# Editing a nanobody against a Paracoccus helix-turn-helix protein

The target is the helix-turn-helix of a DDE superfamily endonuclease from Paracoccus.

Target sequence: MSQERIFDRRRSASVARRGHVHAIDRDAFLRRWSLLMIASFSTREQCAVYFDVTYQTSCNWFDGLCRPYGDIVDHAVATLPRYAEIMQGR

Starting nanobody, numbered sequentially along the chain: EVQLVESGGGVVQPGGSLRLSCAASGFTFSLMTMYWYRQAAGIERELIARISWRGSASYVDSVKGRFTISRDNSENTMYLQMNSLRAEDTGLYYCAAERFVFGSPSNVKYWGQGTLVTVSS

In silico complex, binder last:
């Protein structure tokens, strides 16, 4: 069964891709990243300081509005104890 | 266990320079934010410089332009280059690493033993 989705990519860093179930999985990624931030940090400011990002970036992560760049993900994989549980279902 | 060992302190004249080192072990140095503090006689330790895991540095106003914090992740070592030293820079210099306690509002810092810097004419 083919699944195609087209999103308006002009307003979002989440990619609108022609026709694949993985577009739904991207929304799930944003939700999981938000849950990981909530589970790992007491405040949005603590998260911002920890990863050396702006306060607005931290807020956007908590609210499920944007995803991290790869260097942030590498750091999170190496340092956040609940990464595998929350991001990978393990 | 976390260990932080400072070195490079000494006696120097005003206007002189020193380079401090902090050798770190017991944690993944490249992923941690590192700090320099100093403590003059009779006062609390004060933060003077900070370097993030990405290499982003910040300083208190009293040392800006004179001190440079840096890190060498391949040698697990942080540095403080201190130029244009003044008498008020005299004190014990400590390196610190932050242990983030996930799910808690408090952070725990690990401390070295300190290295003495004396600026005297």

Every structure and binding outcome here is a prediction from a modeled interface, not a measurement.

## 1. W53N and S104L

The mutant carries W53N and S104L, and its predicted affinity for the target worsens. In the parent, the binder's W53 in CDR2 rests against target F51, I72 and H75 and hydrogen-bonds to the F51 backbone. Binder S104 in CDR3 has no steady partner. The mutant cannot be placed reliably. Losing the large aromatic ring is a plausible cause, though neither edit is isolated.

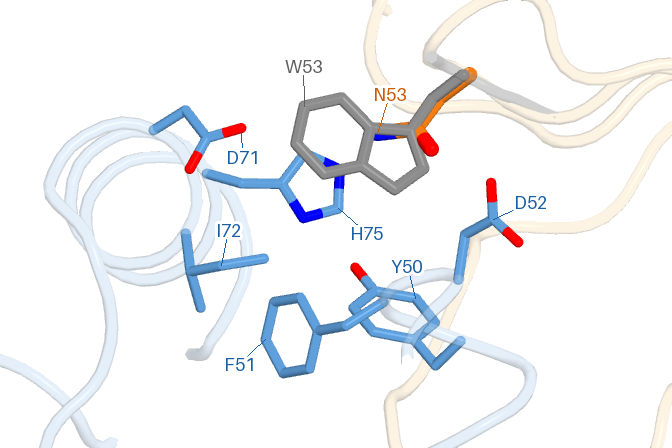
W53N is laid onto the parent's pose, with the old side chain gray, the new one orange and target residues, including F51, I72 and H75, blue. These views use one predicted model apiece and draw its polar contacts as dashes; only those that persist from model to model count as bonds in the text.

## 2. S56R and P105V

Predicted affinity with S56R and P105V is greatly improved. Binder S56 in CDR2 only grazes target D52, whereas the longer, positive arginine forms a salt bridge with it. In CDR3, P105 brushes target S42, while valine packs against target F41 and Q46 and makes a backbone-to-backbone hydrogen bond with target S40. Unlike proline, valine has an amide hydrogen to donate. Either edit may contribute, and this mutant becomes the parent.

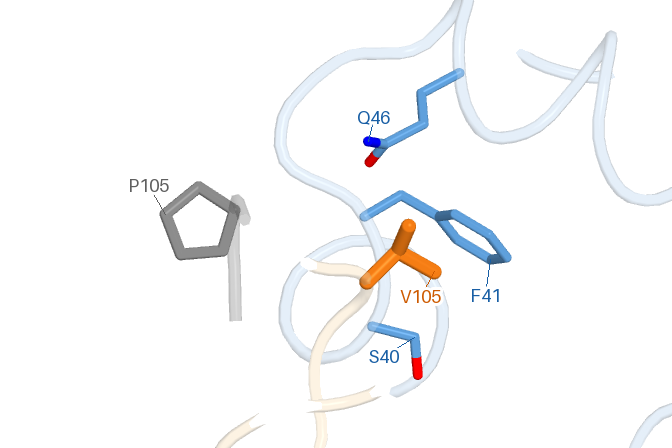
P105V is shown in the new pose beside target S40, F41 and Q46.

## 3. S52R and F100L

Under S52R and F100L, the interface is expected to become much weaker. The parent's S52 hydrogen-bonds to target D52, and its F100 lies against target Y50, L80 and P81. No dependable pose emerges for the mutant. Arginine may crowd the serine's site, and leucine may cover less of the nonpolar patch.

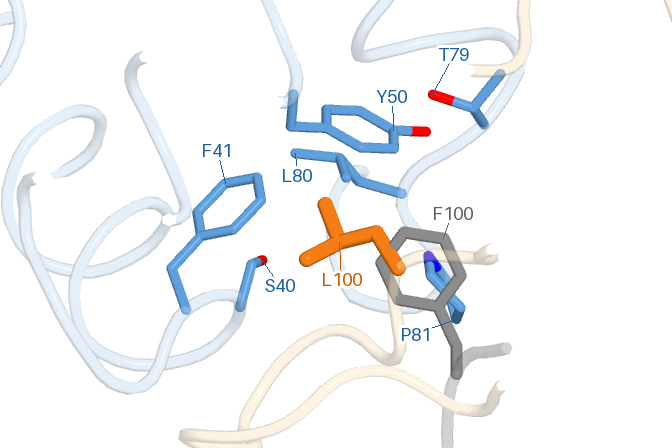
F100L is laid onto the parent's pose near target Y50, L80 and P81.

## 4. R99E

For R99E, computed binding is about unchanged relative to the parent. Neither side chain at this CDR3 position steadily contacts the target, which probably explains why reversing the charge matters little. Elsewhere, binder T33 and V105 lose hydrogen bonds while binder W53 and F100 gain packing. The parent is kept.

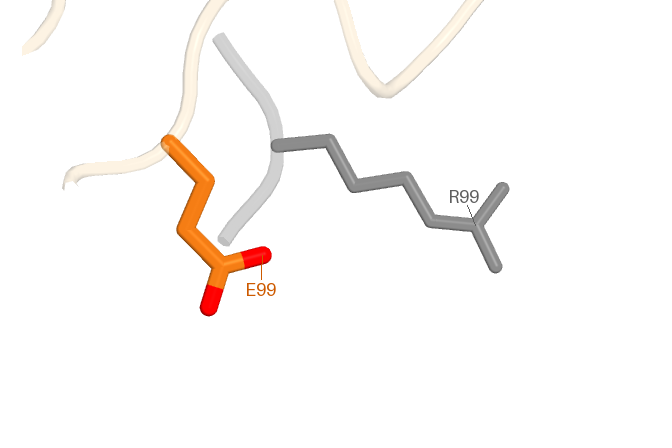
R99E is shown with no target residue close enough to draw.

## 5. S52N and V105H

The predicted outcome for S52N and V105H, compared with the parent, is a loss. Binder N52 preserves the hydrogen bond to target D52. Binder H105 bonds to the backbone of target A39 but gives up valine's contacts with target S40, F41 and Q46. That exchange looks unfavorable, although the asparagine may also carry a cost.

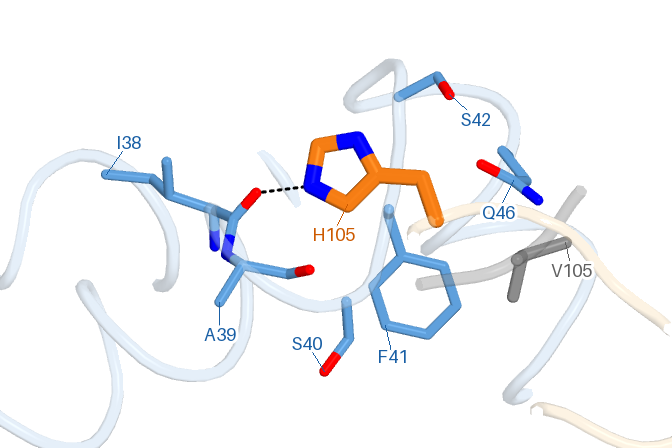
V105H is shown with target A39, S40, F41 and Q46.

## 6. L31I

The mutant carries L31I, and its predicted affinity worsens sharply. The parent's L31 in CDR1 nestles against target H75 and T79, and its backbone hydrogen-bonds to H75. With isoleucine, the binder has no reliable placement. The two residues are equal in size and both nonpolar, so shape is the likely issue: isoleucine branches nearer the backbone and may fit this target helix poorly.

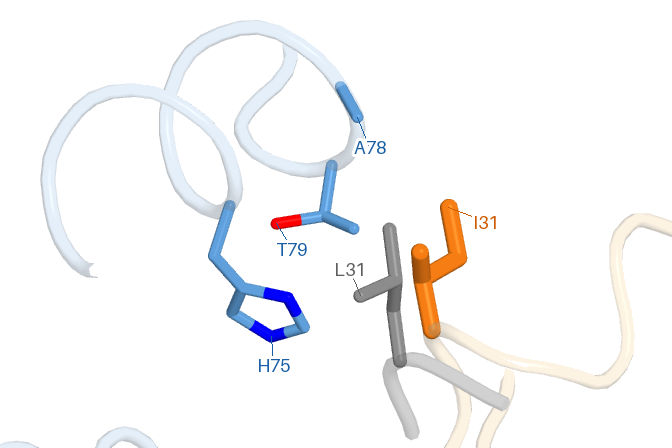
L31I is shown beside target H75, A78 and T79.

## 7. R50D and R54V

Predicted affinity with R50D and R54V is severely compromised. Binder R50 leans on target V49, while binder R54 bonds to the backbone of target D52 and forms a salt bridge with target D71. The mutant's pose is uncertain. Removing two positive charges and adding a negative one probably suits these target aspartates badly.

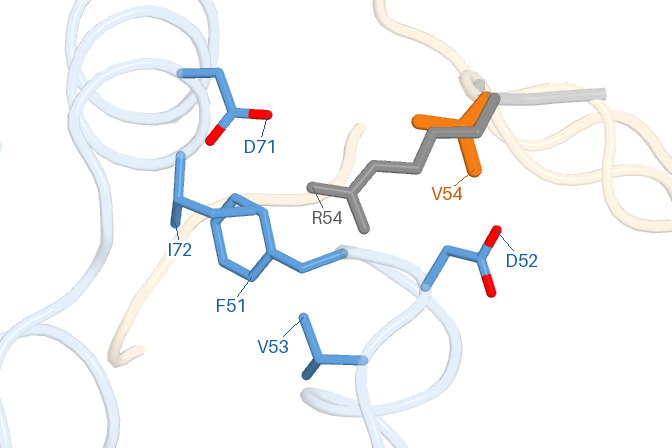
R54V is laid onto the parent's pose near target D52 and D71.

## 8. M32Y

Under M32Y, the modeled interface becomes much weaker. Binder M32 packs against target T79, but tyrosine finds no lasting contact. Binder T33 and E98 also lose their contacts with target Y50. The rigid ring may be unable to settle where flexible methionine does, disturbing its neighbors.

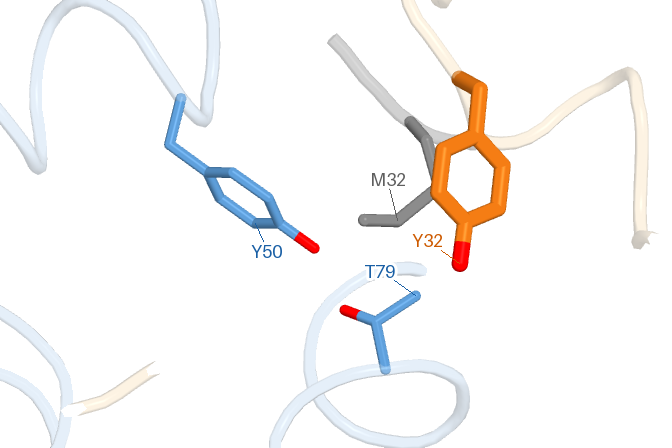
M32Y is shown with target Y50 and T79.

## 9. R56G and V105R

For R56G and V105R, computed binding is weakened relative to the parent. Glycine gives up the salt bridge to target D52. Binder R105 merely skims target S42, T43 and Q46, without valine's packing or backbone bond. Both sets of contacts gained in mutant 2 disappear together, so their separate worth remains unknown.

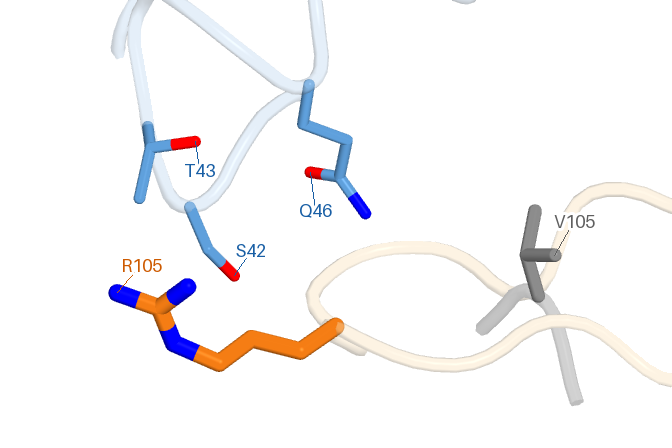
V105R is shown in the new pose near target S42, T43 and Q46.

## 10. S52R

The predicted outcome for S52R, set against the parent, is a large loss. The binder's small serine hydrogen-bonds to target D52, and with arginine no convincing pose is found. This edit alone could therefore account for mutant 3. A nearby acid does not guarantee that arginine helps, probably because this position lacks room for it.

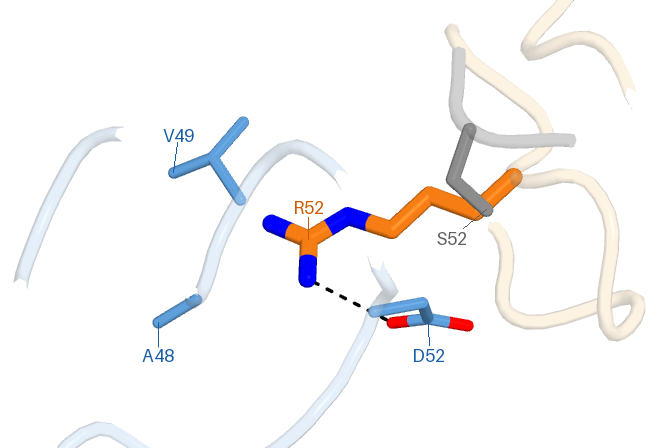
S52R is shown beside target A48, V49 and D52.

## 11. F100M and V105L

The mutant carries F100M and V105L, and its predicted affinity worsens. Binder M100 still reaches target Y50 and P81 but loses L80. Binder L105 keeps valine's contacts and adds target Y50, while binder T33 loses its hydrogen bond. Methionine may replace the flat ring poorly, or leucine may crowd the site.

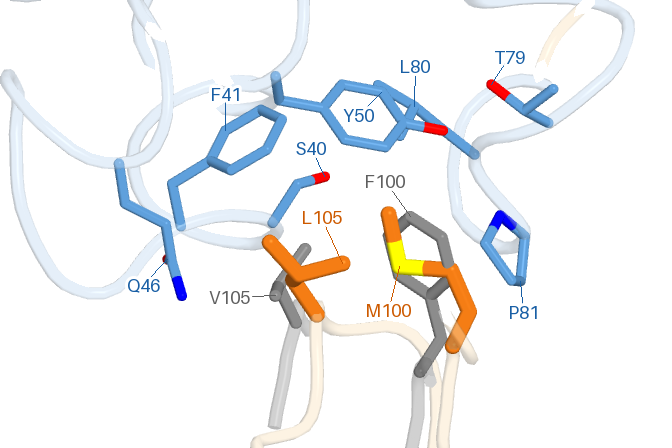
F100M and V105L are shown with target F41, Q46, Y50, L80 and P81.

## 12. T33W and G103D

Predicted affinity with T33W and G103D is badly compromised. The parent's T33 bonds to the backbone of target Y50, and its G103 passes close to target A39, S40, P81 and R82. The mutant has no well-defined pose. Tryptophan may be too bulky, and replacing glycine may restrict the CDR3 loop, but the effects cannot be separated.

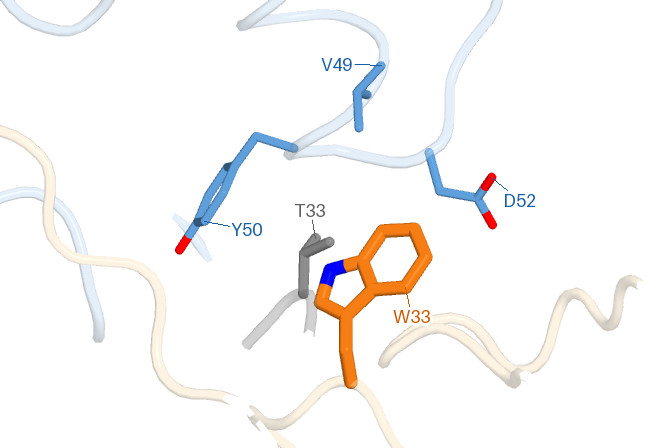
T33W is shown near target V49, Y50 and D52.

## 13. M32T and R54I

Under M32T and R54I, the interface is expected to become far weaker. Binder T32 does not keep methionine's contact with target T79. Binder I54 still touches target D52, but its nonpolar side chain supplies neither the hydrogen bond there nor the salt bridge to target D71. The pose shifts, and either loss could be responsible.

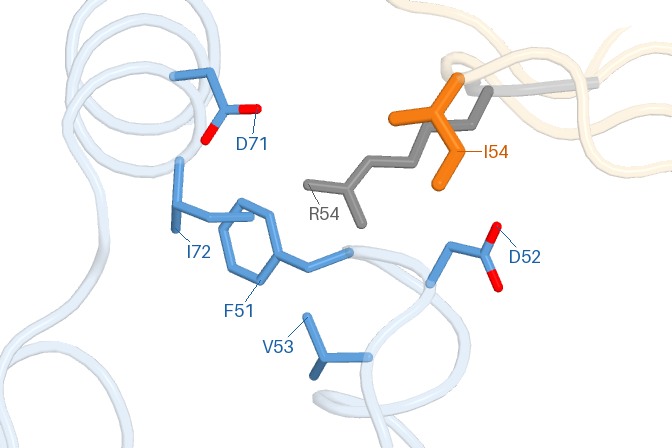
R54I is shown with target D52, D71 and I72.

## 14. S104R

For S104R, computed binding is improved relative to the parent. Serine scarcely reaches target A39 and S40. Arginine lies along both and hydrogen-bonds to the backbones of target I38, A39 and F41. A target helix ends here, and exposed carbonyl oxygens at such an end plausibly suit a long, positive donor. Although binder T33 loses its hydrogen bond, this mutant becomes the parent.

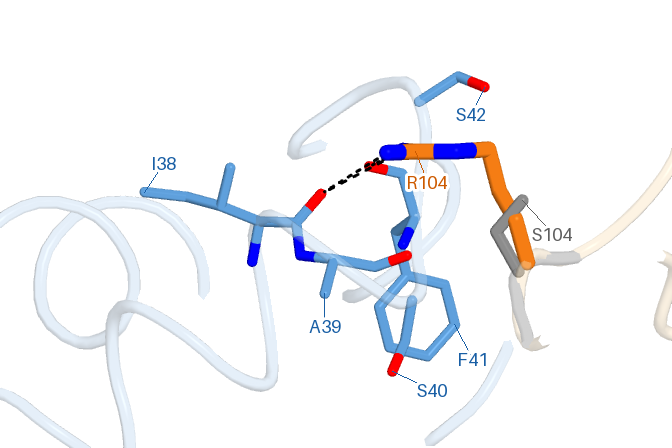
S104R is shown beside target I38, A39, S40 and F41.

## 15. S58K and E98L

The predicted outcome for S58K and E98L, compared with the parent, is a gain. Binder position 58 has no steady target contact before or after. Binder L98 packs against target Y50 as glutamate does, and binder M32 regains contact with target T79. Leucine may be a better neighbor for the aromatic ring, and both edits make the binder more positive, so neither takes sole credit. Both are carried forward.

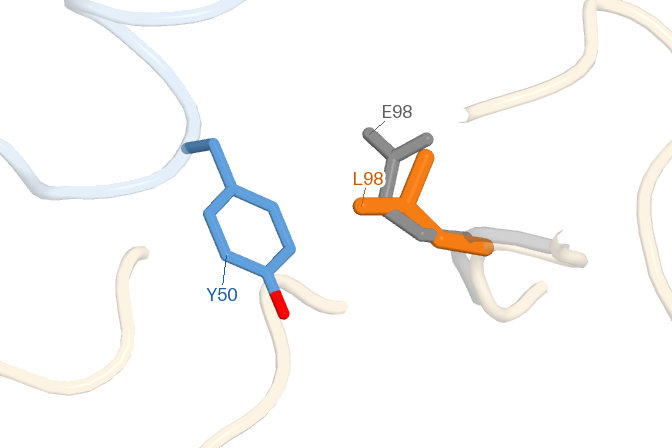
E98L is shown beside target Y50.

## 16. T33I

The mutant carries T33I, and its predicted affinity improves. Both side chains only brush target V49 and Y50, so the contacts do not explain the gain. With threonine's hydrogen bond already absent, a nonpolar residue with similar branching may suit these neighbors better. The edit joins the parent.

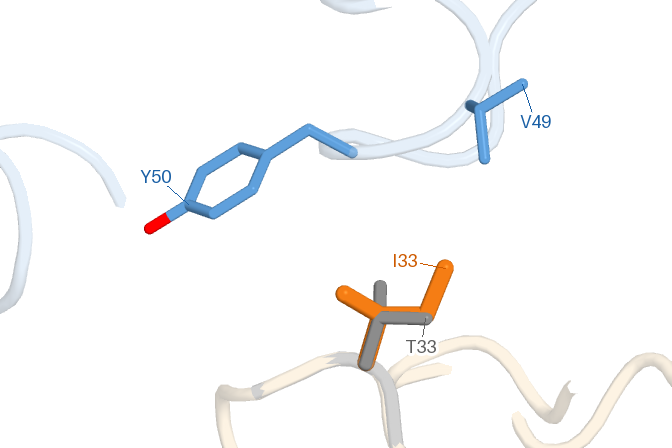
T33I is shown with target V49 and Y50.

## 17. L31I and L98Y

Predicted affinity with L31I and L98Y is severely compromised. In the parent, L31 meets target H75 and T79, and L98 meets target Y50. The mutant cannot be positioned with confidence. Since L31I alone has a similar effect in mutant 6, little can be concluded about the tyrosine.

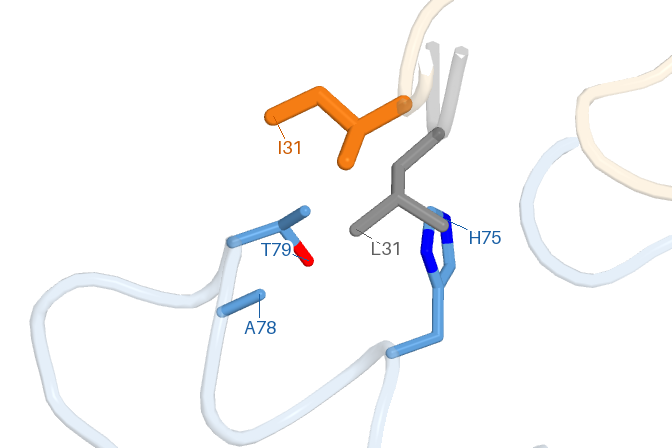
L31I is shown near target H75, A78 and T79.

## 18. R54Y and F100R

Under R54Y and F100R, the modeled interface becomes much weaker. The edits remove the binder's salt-bridge partner for target D71 and put a charge where its phenyl ring covers target Y50, L80 and P81. No reliable pose results, and either mismatch could be the cause.

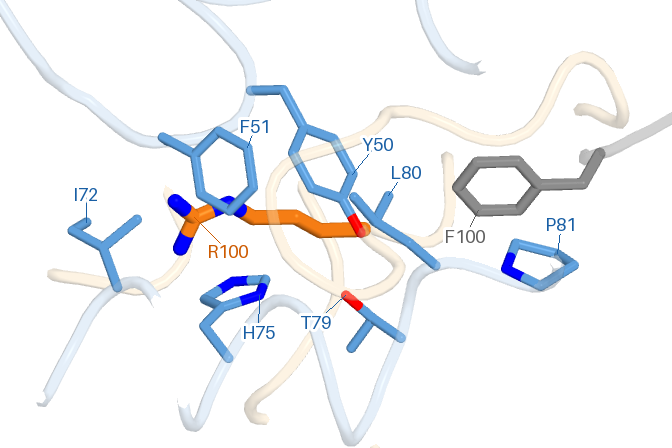
F100R is laid onto the parent's pose near target Y50, L80 and P81.

## The final design

The best design is mutant 16, which carries T33I, S56R, S58K, E98L, S104R and P105V. It is predicted to bind far better than the starting nanobody, and its interface is modeled with confidence.

Final sequence: EVQLVESGGGVVQPGGSLRLSCAASGFTFSLMIMYWYRQAAGIERELIARISWRGRAKYVDSVKGRFTISRDNSENTMYLQMNSLRAEDTGLYYCAALRFVFGRVSNVKYWGQGTLVTVSS

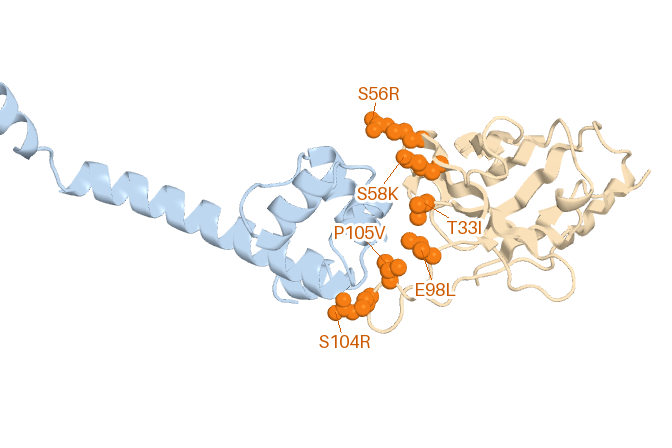
The final complex shows the target in pale blue and the binder in pale orange, with side chains that differ from the start as orange spheres.

## What this target wants from a binder

In CDR2, the predictions favor well-placed positive charge: binder R54 pairs with target D71, and binder R56 with target D52. Beside them, the binder's small S52 hydrogen-bonds to target D52, its aromatic W53 covers target F51 and H75, and its R50 rests on target V49.

Around target Y50, H75 and T79 to P81, they favor nonpolar side chains of particular shapes, namely binder L31, M32, L98 and F100, with I33 at the margin. Near target I38 to F41, they favor a long hydrogen-bond donor at binder position 104 and a compact valine at 105.

The clearest things to avoid in the binder, each tested alone, are isoleucine at 31, tyrosine at 32 and arginine at 52. Mutants replacing binder W53, R54, F100 or V105 are also predicted to bind worse, though always alongside a second edit.